# Mutating a nanobody against a bacterial thioredoxin domain-containing protein

A loop tryptophan, with its broad indole ring, was the landmark of the site studied here on a bacterial thioredoxin domain-containing protein. The binder was a 115-residue nanobody.

Target sequence: MNAPYETAQPSRAELDALRGPTLVEFGTNWCGICKAAQPLIGEALAEAPTLRHLKVEDGSGRPLGRSFGVKLWPTLIFLRDGREIARLVRPDSAAAIRDQLAQLGGGAA

Starting nanobody: QLQLVESGGGLVQAGGSMRLSCAASRNIIDYVMGWHRQAPGKQRELVAKIYRTETEYADSVKGRFTISRDNTKNTVYLQMNSLKVEDTAVYYCAANPPDYADAYWGQGTQVTVSS

Predicted complex (target, then binder):
Amino acid sequence: MNAPYETAQPSRAELDALRGPTLVEFGTNWCGICKAAQPLIGEALAEAPTLRHLKVEDGSGRPLGRSFGVKLWPTLIFLRDGREIARLVRPDSAAAIRDQLAQLGGGAA
Amino acid sequence: QLQLVESGGGLVQAGGSMRLSCAASRNIIDYVMGWHRQAPGKQRELVAKIYRTETEYADSVKGRFTISRDNTKNTVYLQMNSLKVEDTAVYYCAANPPDYADAYWGQGTQVTVSS
Repeated sequence: MNAPYETAQPSRAELDALRGPTLVEFGTNWCGICKAAQPLIGEALAEAPTLRHLKVEDGSGRPLGRSFGVKLWPTLIFLRDGREIARLVRPDSAAAIRDQLAQLGGGAA
Repeated sequence: QLQLVESGGGLVQAGGSMRLSCAASRNIIDYVMGWHRQAPGKQRELVAKIYRTETEYADSVKGRFTISRDNTKNTVYLQMNSLKVEDTAVYYCAANPPDYADAYWGQGTQVTVSS
């Protein structure tokens, strides 16, 4: 149903140069907690269909996840103009994700 | 807590075969087990990984290398066939739970492929 985590990944410099909102989701296709979170993530993202959403496989020896200090999967990192404004580790509700998406698009600062 | 010890490395001629072993200090059934390698002056790279019955390989080794595991011996193997000089590297065993990014690493075993 949901797209798999990709082994191909952008460099950190490429992410840092992105404009606008981006969600980077780190996890693995073999991770049970990641699989359980997919319906929640999908529900939240259905309300933001144009959001850039990158699903990146993480693991030992994977530089992008290491550069963000990712430890637990799944981890959602919310970027605005290449800057991390928030992250959720192992989200357990679509509402928590939607709240961060609202902040990502709101730009109150 | 999880200790990994690699063995089986050494010198081999190009075209030859070699089998690496990684012995774990405890049960590995729920771990993603992997082999990585680092050639001089290069970044450490994934070679192969296995979780339960599922495997994944780097493109550079597909068809030549096979990862396998024996859960009763807490051991993971890397069978390396059709070795090339560019396979020369220190090979490291790694283990992590499937929902964790941090891994346990072994100390490495040298593989040298001569032409």

All structures and outcomes here came from prediction, and none was measured in an assay. Numbering runs sequentially along each chain rather than by an antibody scheme, and residues belong to the nanobody unless marked as the target's.

Initially, V32 of CDR1 and several CDR2 side chains surrounded target W30, while CDR3 ran alongside target K71, L72 and W73. Each round mutated the current lead, the best design up to that point.

## Round 1: P97L

P97, in CDR3, only grazed target W73. The P97L change seemed to help predicted binding and was kept. Leucine made the same marginal contact, so the contacts did not explain the gain.

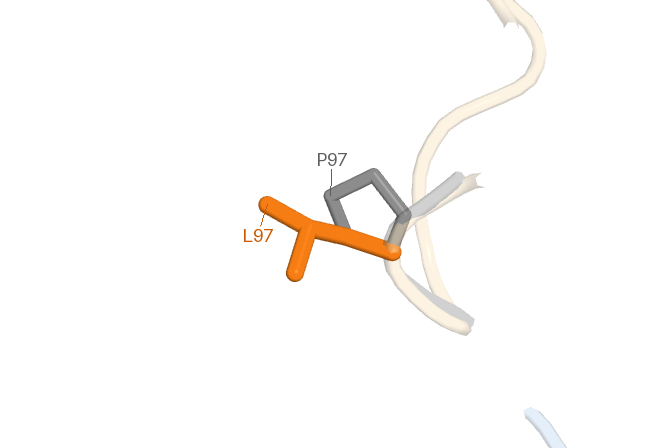
P97L, with the old side chain gray and the new one orange; target residues, blue in the close-ups, are too distant to appear here. Only one of the repeated predictions is pictured each time, with dashes for its possible hydrogen bonds; the text goes by what most predictions agree on, which may be fewer bonds.

## Round 2: D102W

D102, in CDR3, formed a salt bridge with target K71. In this binder, D102W sharply reduced predicted binding and was dropped. The nanobody could no longer be placed reliably, perhaps because a bulky, neutral ring had replaced the lysine's charge partner.

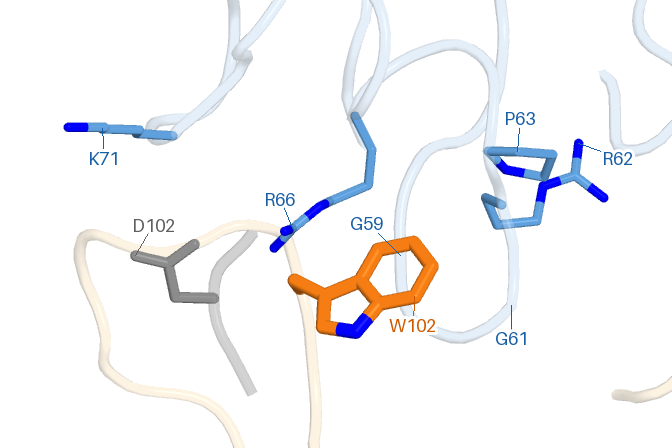
D102W near target R62, R66 and K71.

## Round 3: D99N and Y100L

In CDR3, D99 lay against target C31 and I33, shared a backbone hydrogen bond with target W73, and held target R90 through a salt bridge and a hydrogen bond. Y100 rested on target L72. The predicted call on D99N with Y100L was much weaker binding, and neither was kept.

No dependable complex emerged. Neutralizing the aspartate was a plausible cause, though its effect could not be separated from the leucine's.

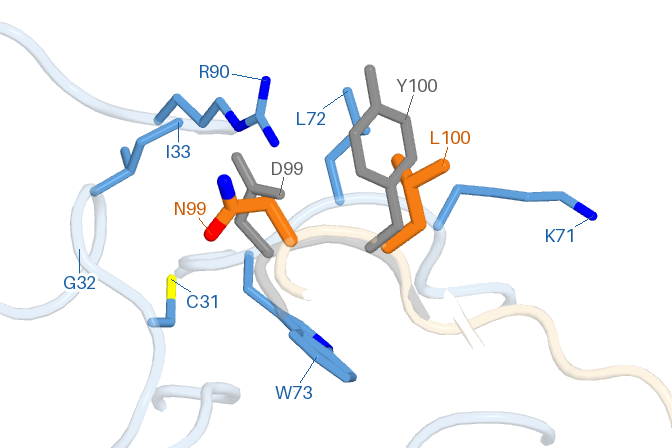
D99N and Y100L with target I33, L72, W73 and R90.

## Round 4: L97V

L97 made only glancing contact with target W73. L97V was a large predicted regression from the current lead, so leucine stayed. The variant's placement was uncertain. Valine branches next to the backbone and may have disturbed the shape of CDR3 in a way that proline and leucine did not.

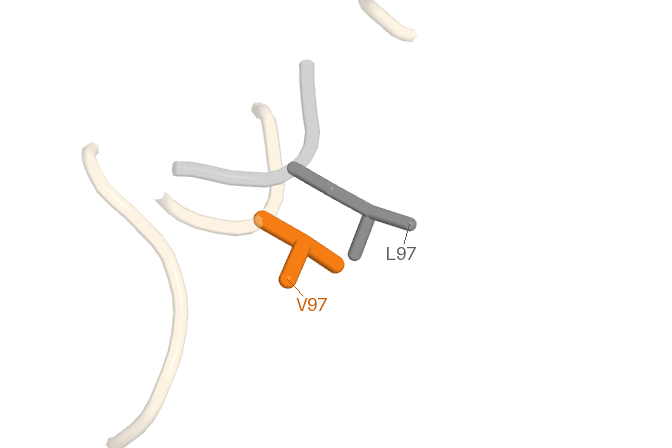
L97V, with no target residue near enough to draw.

## Round 5: E56R and P98V

E56, in CDR2, leaned on target W30 but sat near the like charge of target E57. P98, in CDR3, brushed target T28, W30, C31 and W73. The E56R and P98V variant was predicted to bind better and became the current lead.

R56 kept the tryptophan contact and formed a salt bridge with target E57, while V98 settled against target W30. H36 gained a hydrogen bond to target S60, and A103 packed against the same serine. Either charge pairing or added nonpolar contact could have helped.

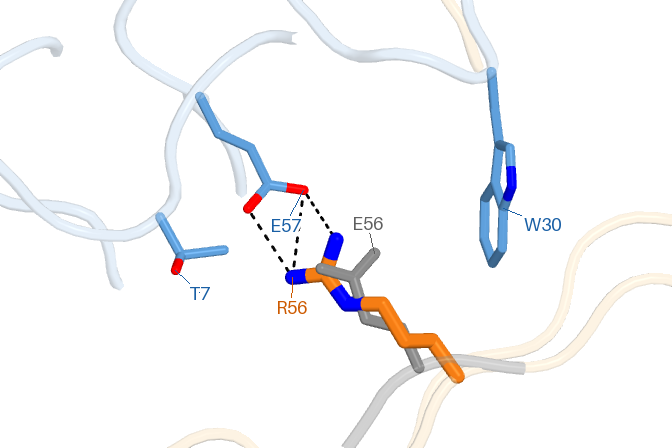
E56R with target T7, W30 and E57.

## Round 6: Y51G and A94S

Y51, in CDR2, lay against target W30, and A94, in CDR3, skimmed target S60. Together, Y51G and A94S seemed to hurt predicted binding badly and were discarded. No reliable arrangement was found. Glycine probably stripped support from the target tryptophan, although the serine may have contributed.

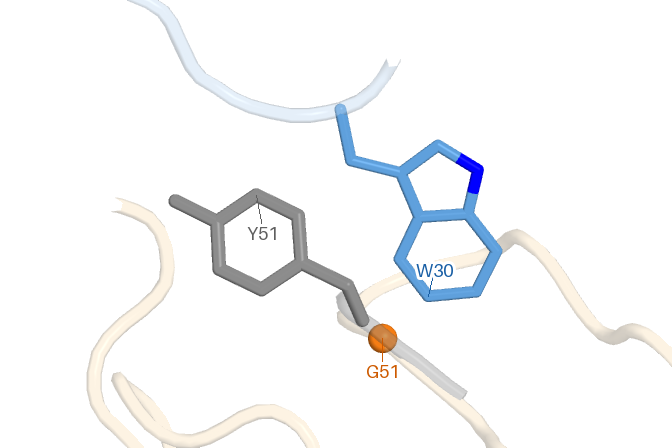
Y51G beside target W30.

## Round 7: Y100T and A101I

Y100 contacted target K71 and L72. Its CDR3 neighbor A101 nestled against target K71 and W73, making a backbone-to-backbone hydrogen bond with that lysine. In this binder, Y100T with A101I greatly reduced expected binding, and the current lead stood.

The complex was too uncertain to interpret. Isoleucine may have been too large where the backbones met, but neither mutation was tested alone.

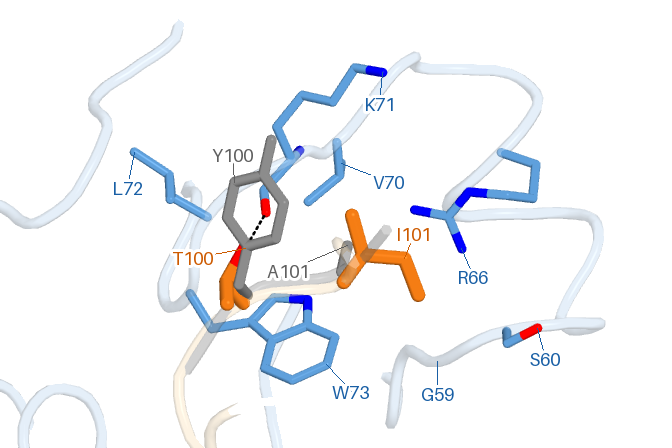
Y100T and A101I with target K71, L72 and W73.

## Round 8: A101D

A101D changed only the alanine tucked against target K71 and W73. The prediction called for far weaker binding, so alanine remained. Again there was no trustworthy placement. Both replacements were larger than alanine, suggesting a tight space, and aspartate would also pay a penalty for burying its charge.

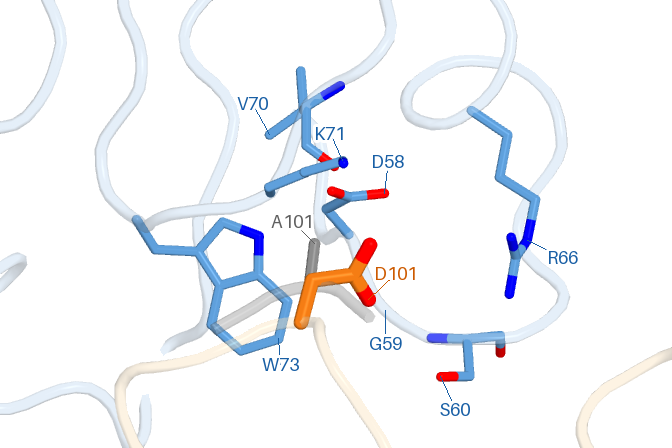
A101D among target D58, R66, K71 and W73.

## Round 9: N96Q

N96, in CDR3, lightly touched target S60 and W73. N96Q marked a steep computed regression from the current lead and was set aside.

Glutamine packed against target G59, S60 and W73 and hydrogen-bonded to the serine's backbone, while R56 lost contact with target W30. The longer side chain may have nudged the nanobody out of position, a reminder that extra local contacts need not improve the whole interface.

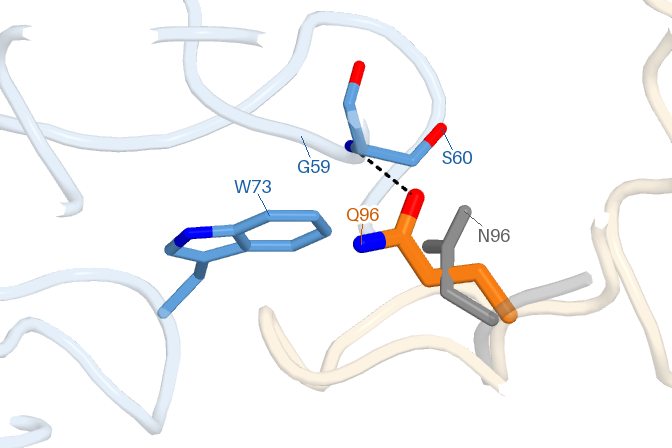
N96Q with target G59, S60 and W73.

## Round 10: Y100R

Y100 rested on target K71 and L72. The Y100R variant was expected to bind the target better and took over as the current lead.

Arginine kept the contact with target L72 but approached the like charge of target R90. R56 also came off target W30, and D102 lost its salt bridge to target K71. These contacts offered no explanation for the improvement.

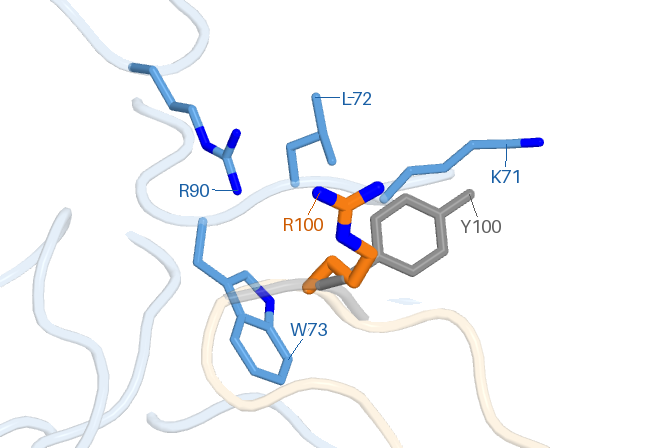
Y100R with target K71, L72, W73 and R90.

## Round 11: Y51F and R56E

Y51 flanked target W30, and R56 paired with target E57. The combined Y51F and R56E change seemed to do little to predicted binding and was not adopted.

Both new residues packed against target W30, with E56 again near the negative charge of target E57. Unless the mutations offset each other, neither the tyrosine hydroxyl nor this salt bridge mattered much. That hinted, without proof, that P98V had contributed in round 5.

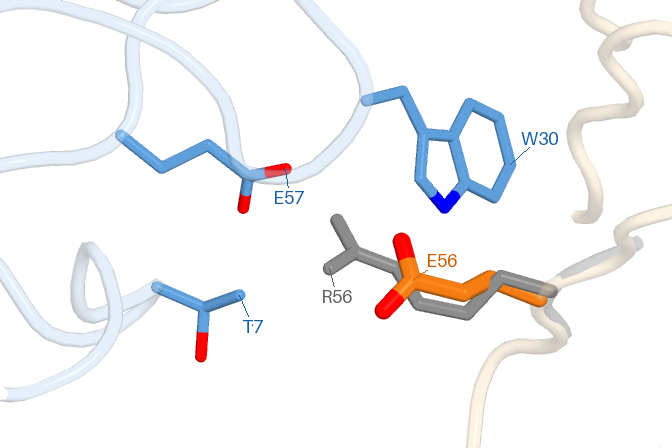
R56E with target T7, W30 and E57.

## Round 12: R100E

R100 lay on target L72, close to target R90. In this binder, R100E left modelled binding about the same, and arginine was retained.

Glutamate still contacted target L72, and the salt bridge from D102 to target K71 returned. Since opposite charges fared alike, the position may have relied on the nonpolar stem that both side chains share.

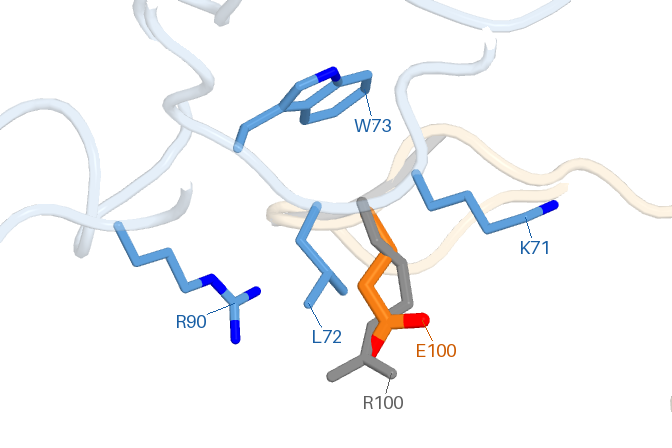
R100E with target K71, L72, W73 and R90.

## Round 13: K49N and R100K

K49, in CDR2, both pressed on target W30 and formed a salt bridge with target E57, while R100 touched target L72. For K49N with R100K, the predicted call was a large loss of binding, and both were rejected.

Both packing contacts survived, but N49 made no salt bridge. A hydrogen bond from E54 to target W30 and a bridge from D102 to target K71 did not compensate. Because position 100 had tolerated a charge reversal, K49N was the likelier cause.

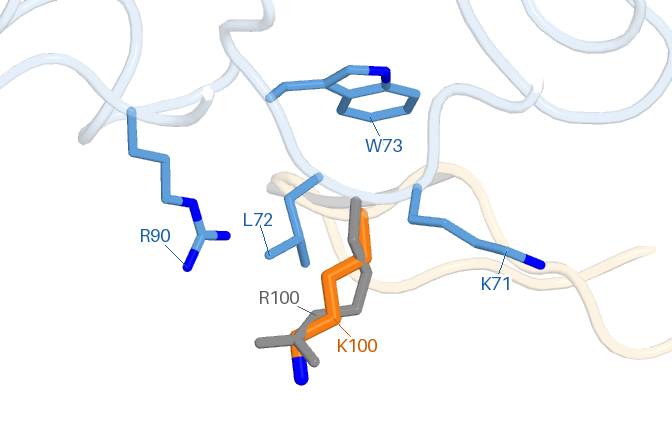
R100K with target K71, L72, W73 and R90.

## Round 14: K49D

K49D altered only the lysine that engaged target W30 and E57. It was a predicted regression from the current lead, so lysine stayed.

Aspartate still met target W30, which also gained contacts from E54 and R56, but the salt bridge was gone. Both replacements at position 49 lost that bridge, suggesting that positive charge mattered here. The contacts did not show why round 13 fell further.

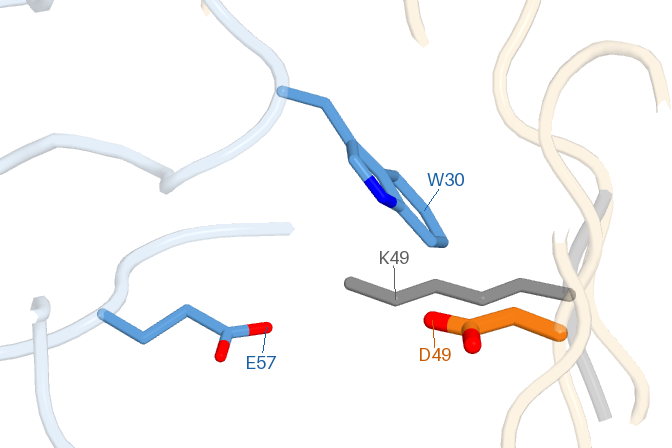
K49D with target W30 and E57.

## Round 15: N96G and D102L

N96 brushed target S60 and W73, and D102 now only grazed target K71. N96G with D102L seemed to hurt computed binding severely and was not carried forward.

Neither new residue held a consistent target contact. H36 lost its hydrogen bond to target S60, although E54 and V98 gained bonds to target W30 and T28, respectively. The original pair may have helped to shape CDR3, which flexible glycine or nonpolar leucine could have upset.

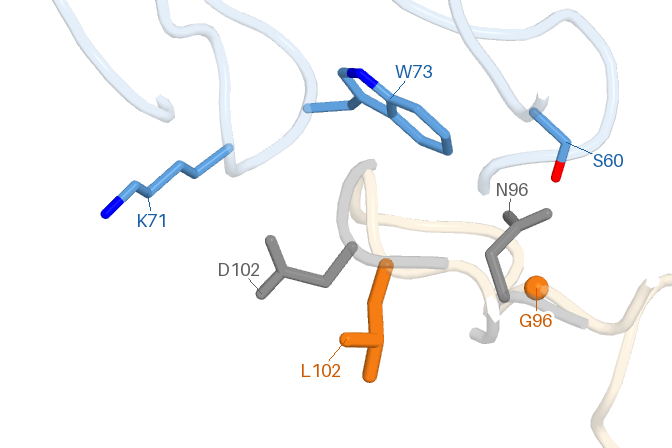
N96G and D102L with target S60, K71 and W73.

## Round 16: I50M

I50, in CDR2, scarcely reached target W30. The I50M variant was predicted to bind about equally, leaving the current lead unchanged. Methionine was just as peripheral, which probably explained why this hydrophobic swap was tolerated.

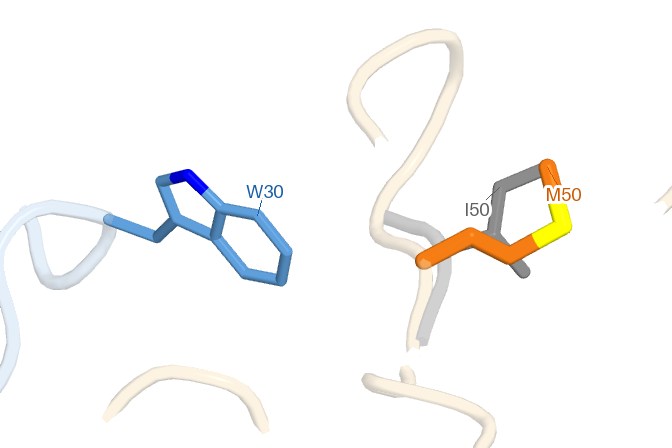
I50M near target W30.

## Round 17: Y51M and R56K

Y51 sat against target W30, and R56 bridged to target E57. In this binder, Y51M with R56K strongly reduced predicted binding, and neither was kept.

M51 still touched target W30, and E54 gained a hydrogen bond to it. K56 preserved the salt bridge and added a hydrogen bond to target T7. The contacts therefore showed no obvious defect. Loss of the aromatic ring, which phenylalanine had preserved, was a reasonable suspect, but it was not isolated.

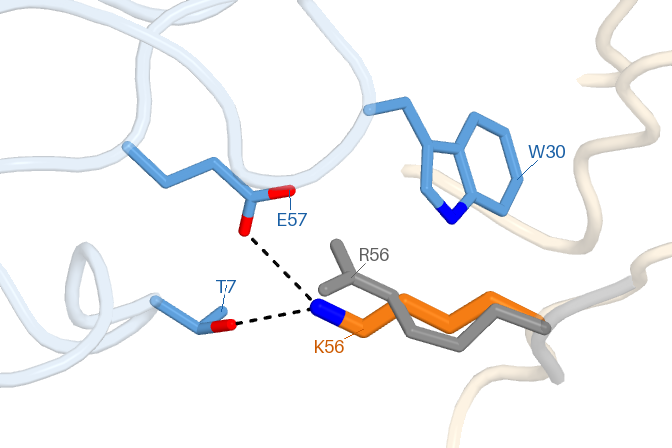
R56K with target T7, W30 and E57.

## The resulting design

The best design came from round 10. It carried E56R, P97L, P98V and Y100R, and was predicted to bind far better than the start, with a confidently modelled interface.

Final nanobody: QLQLVESGGGLVQAGGSMRLSCAASRNIIDYVMGWHRQAPGKQRELVAKIYRTETRYADSVKGRFTISRDNTKNTVYLQMNSLKVEDTAVYYCAANLVDRADAYWGQGTQVTVSS

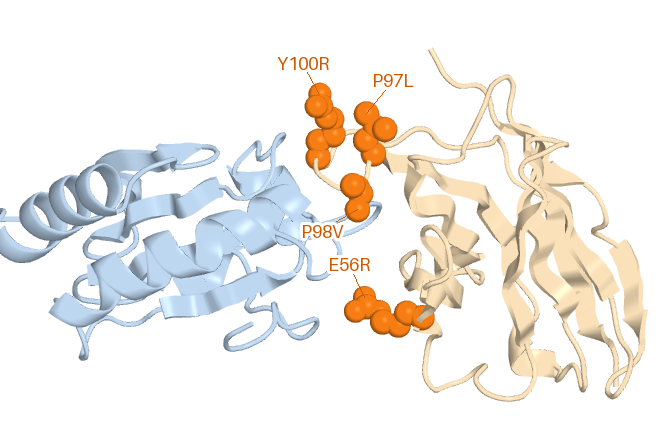
The final complex, with the target pale blue, the nanobody pale orange and the mutated side chains as orange spheres.

## What this target wanted from a binder

The predictions favored surrounding target W30 with V32, K49, Y51, E54 and V98. Position 51 appeared to need an aromatic ring, and position 49 a positive side chain reaching target E57. Charge at position 56 seemed less important.

Along target K71 to W73, they favored a CDR3 anchored by backbone hydrogen bonds, with a small alanine at 101 and probably an acid at 99 facing target R90. Position 100 accepted arginine or glutamate against target L72, and leucine did best of the residues tried at 97. H36, A103 and W105 completed the interface around target S60.

The changes to avoid, on these predictions, were removing the charge at 49 or the ring at 51, enlarging 101, placing valine at 97, and replacing N96 or D102 merely because their contacts looked slight.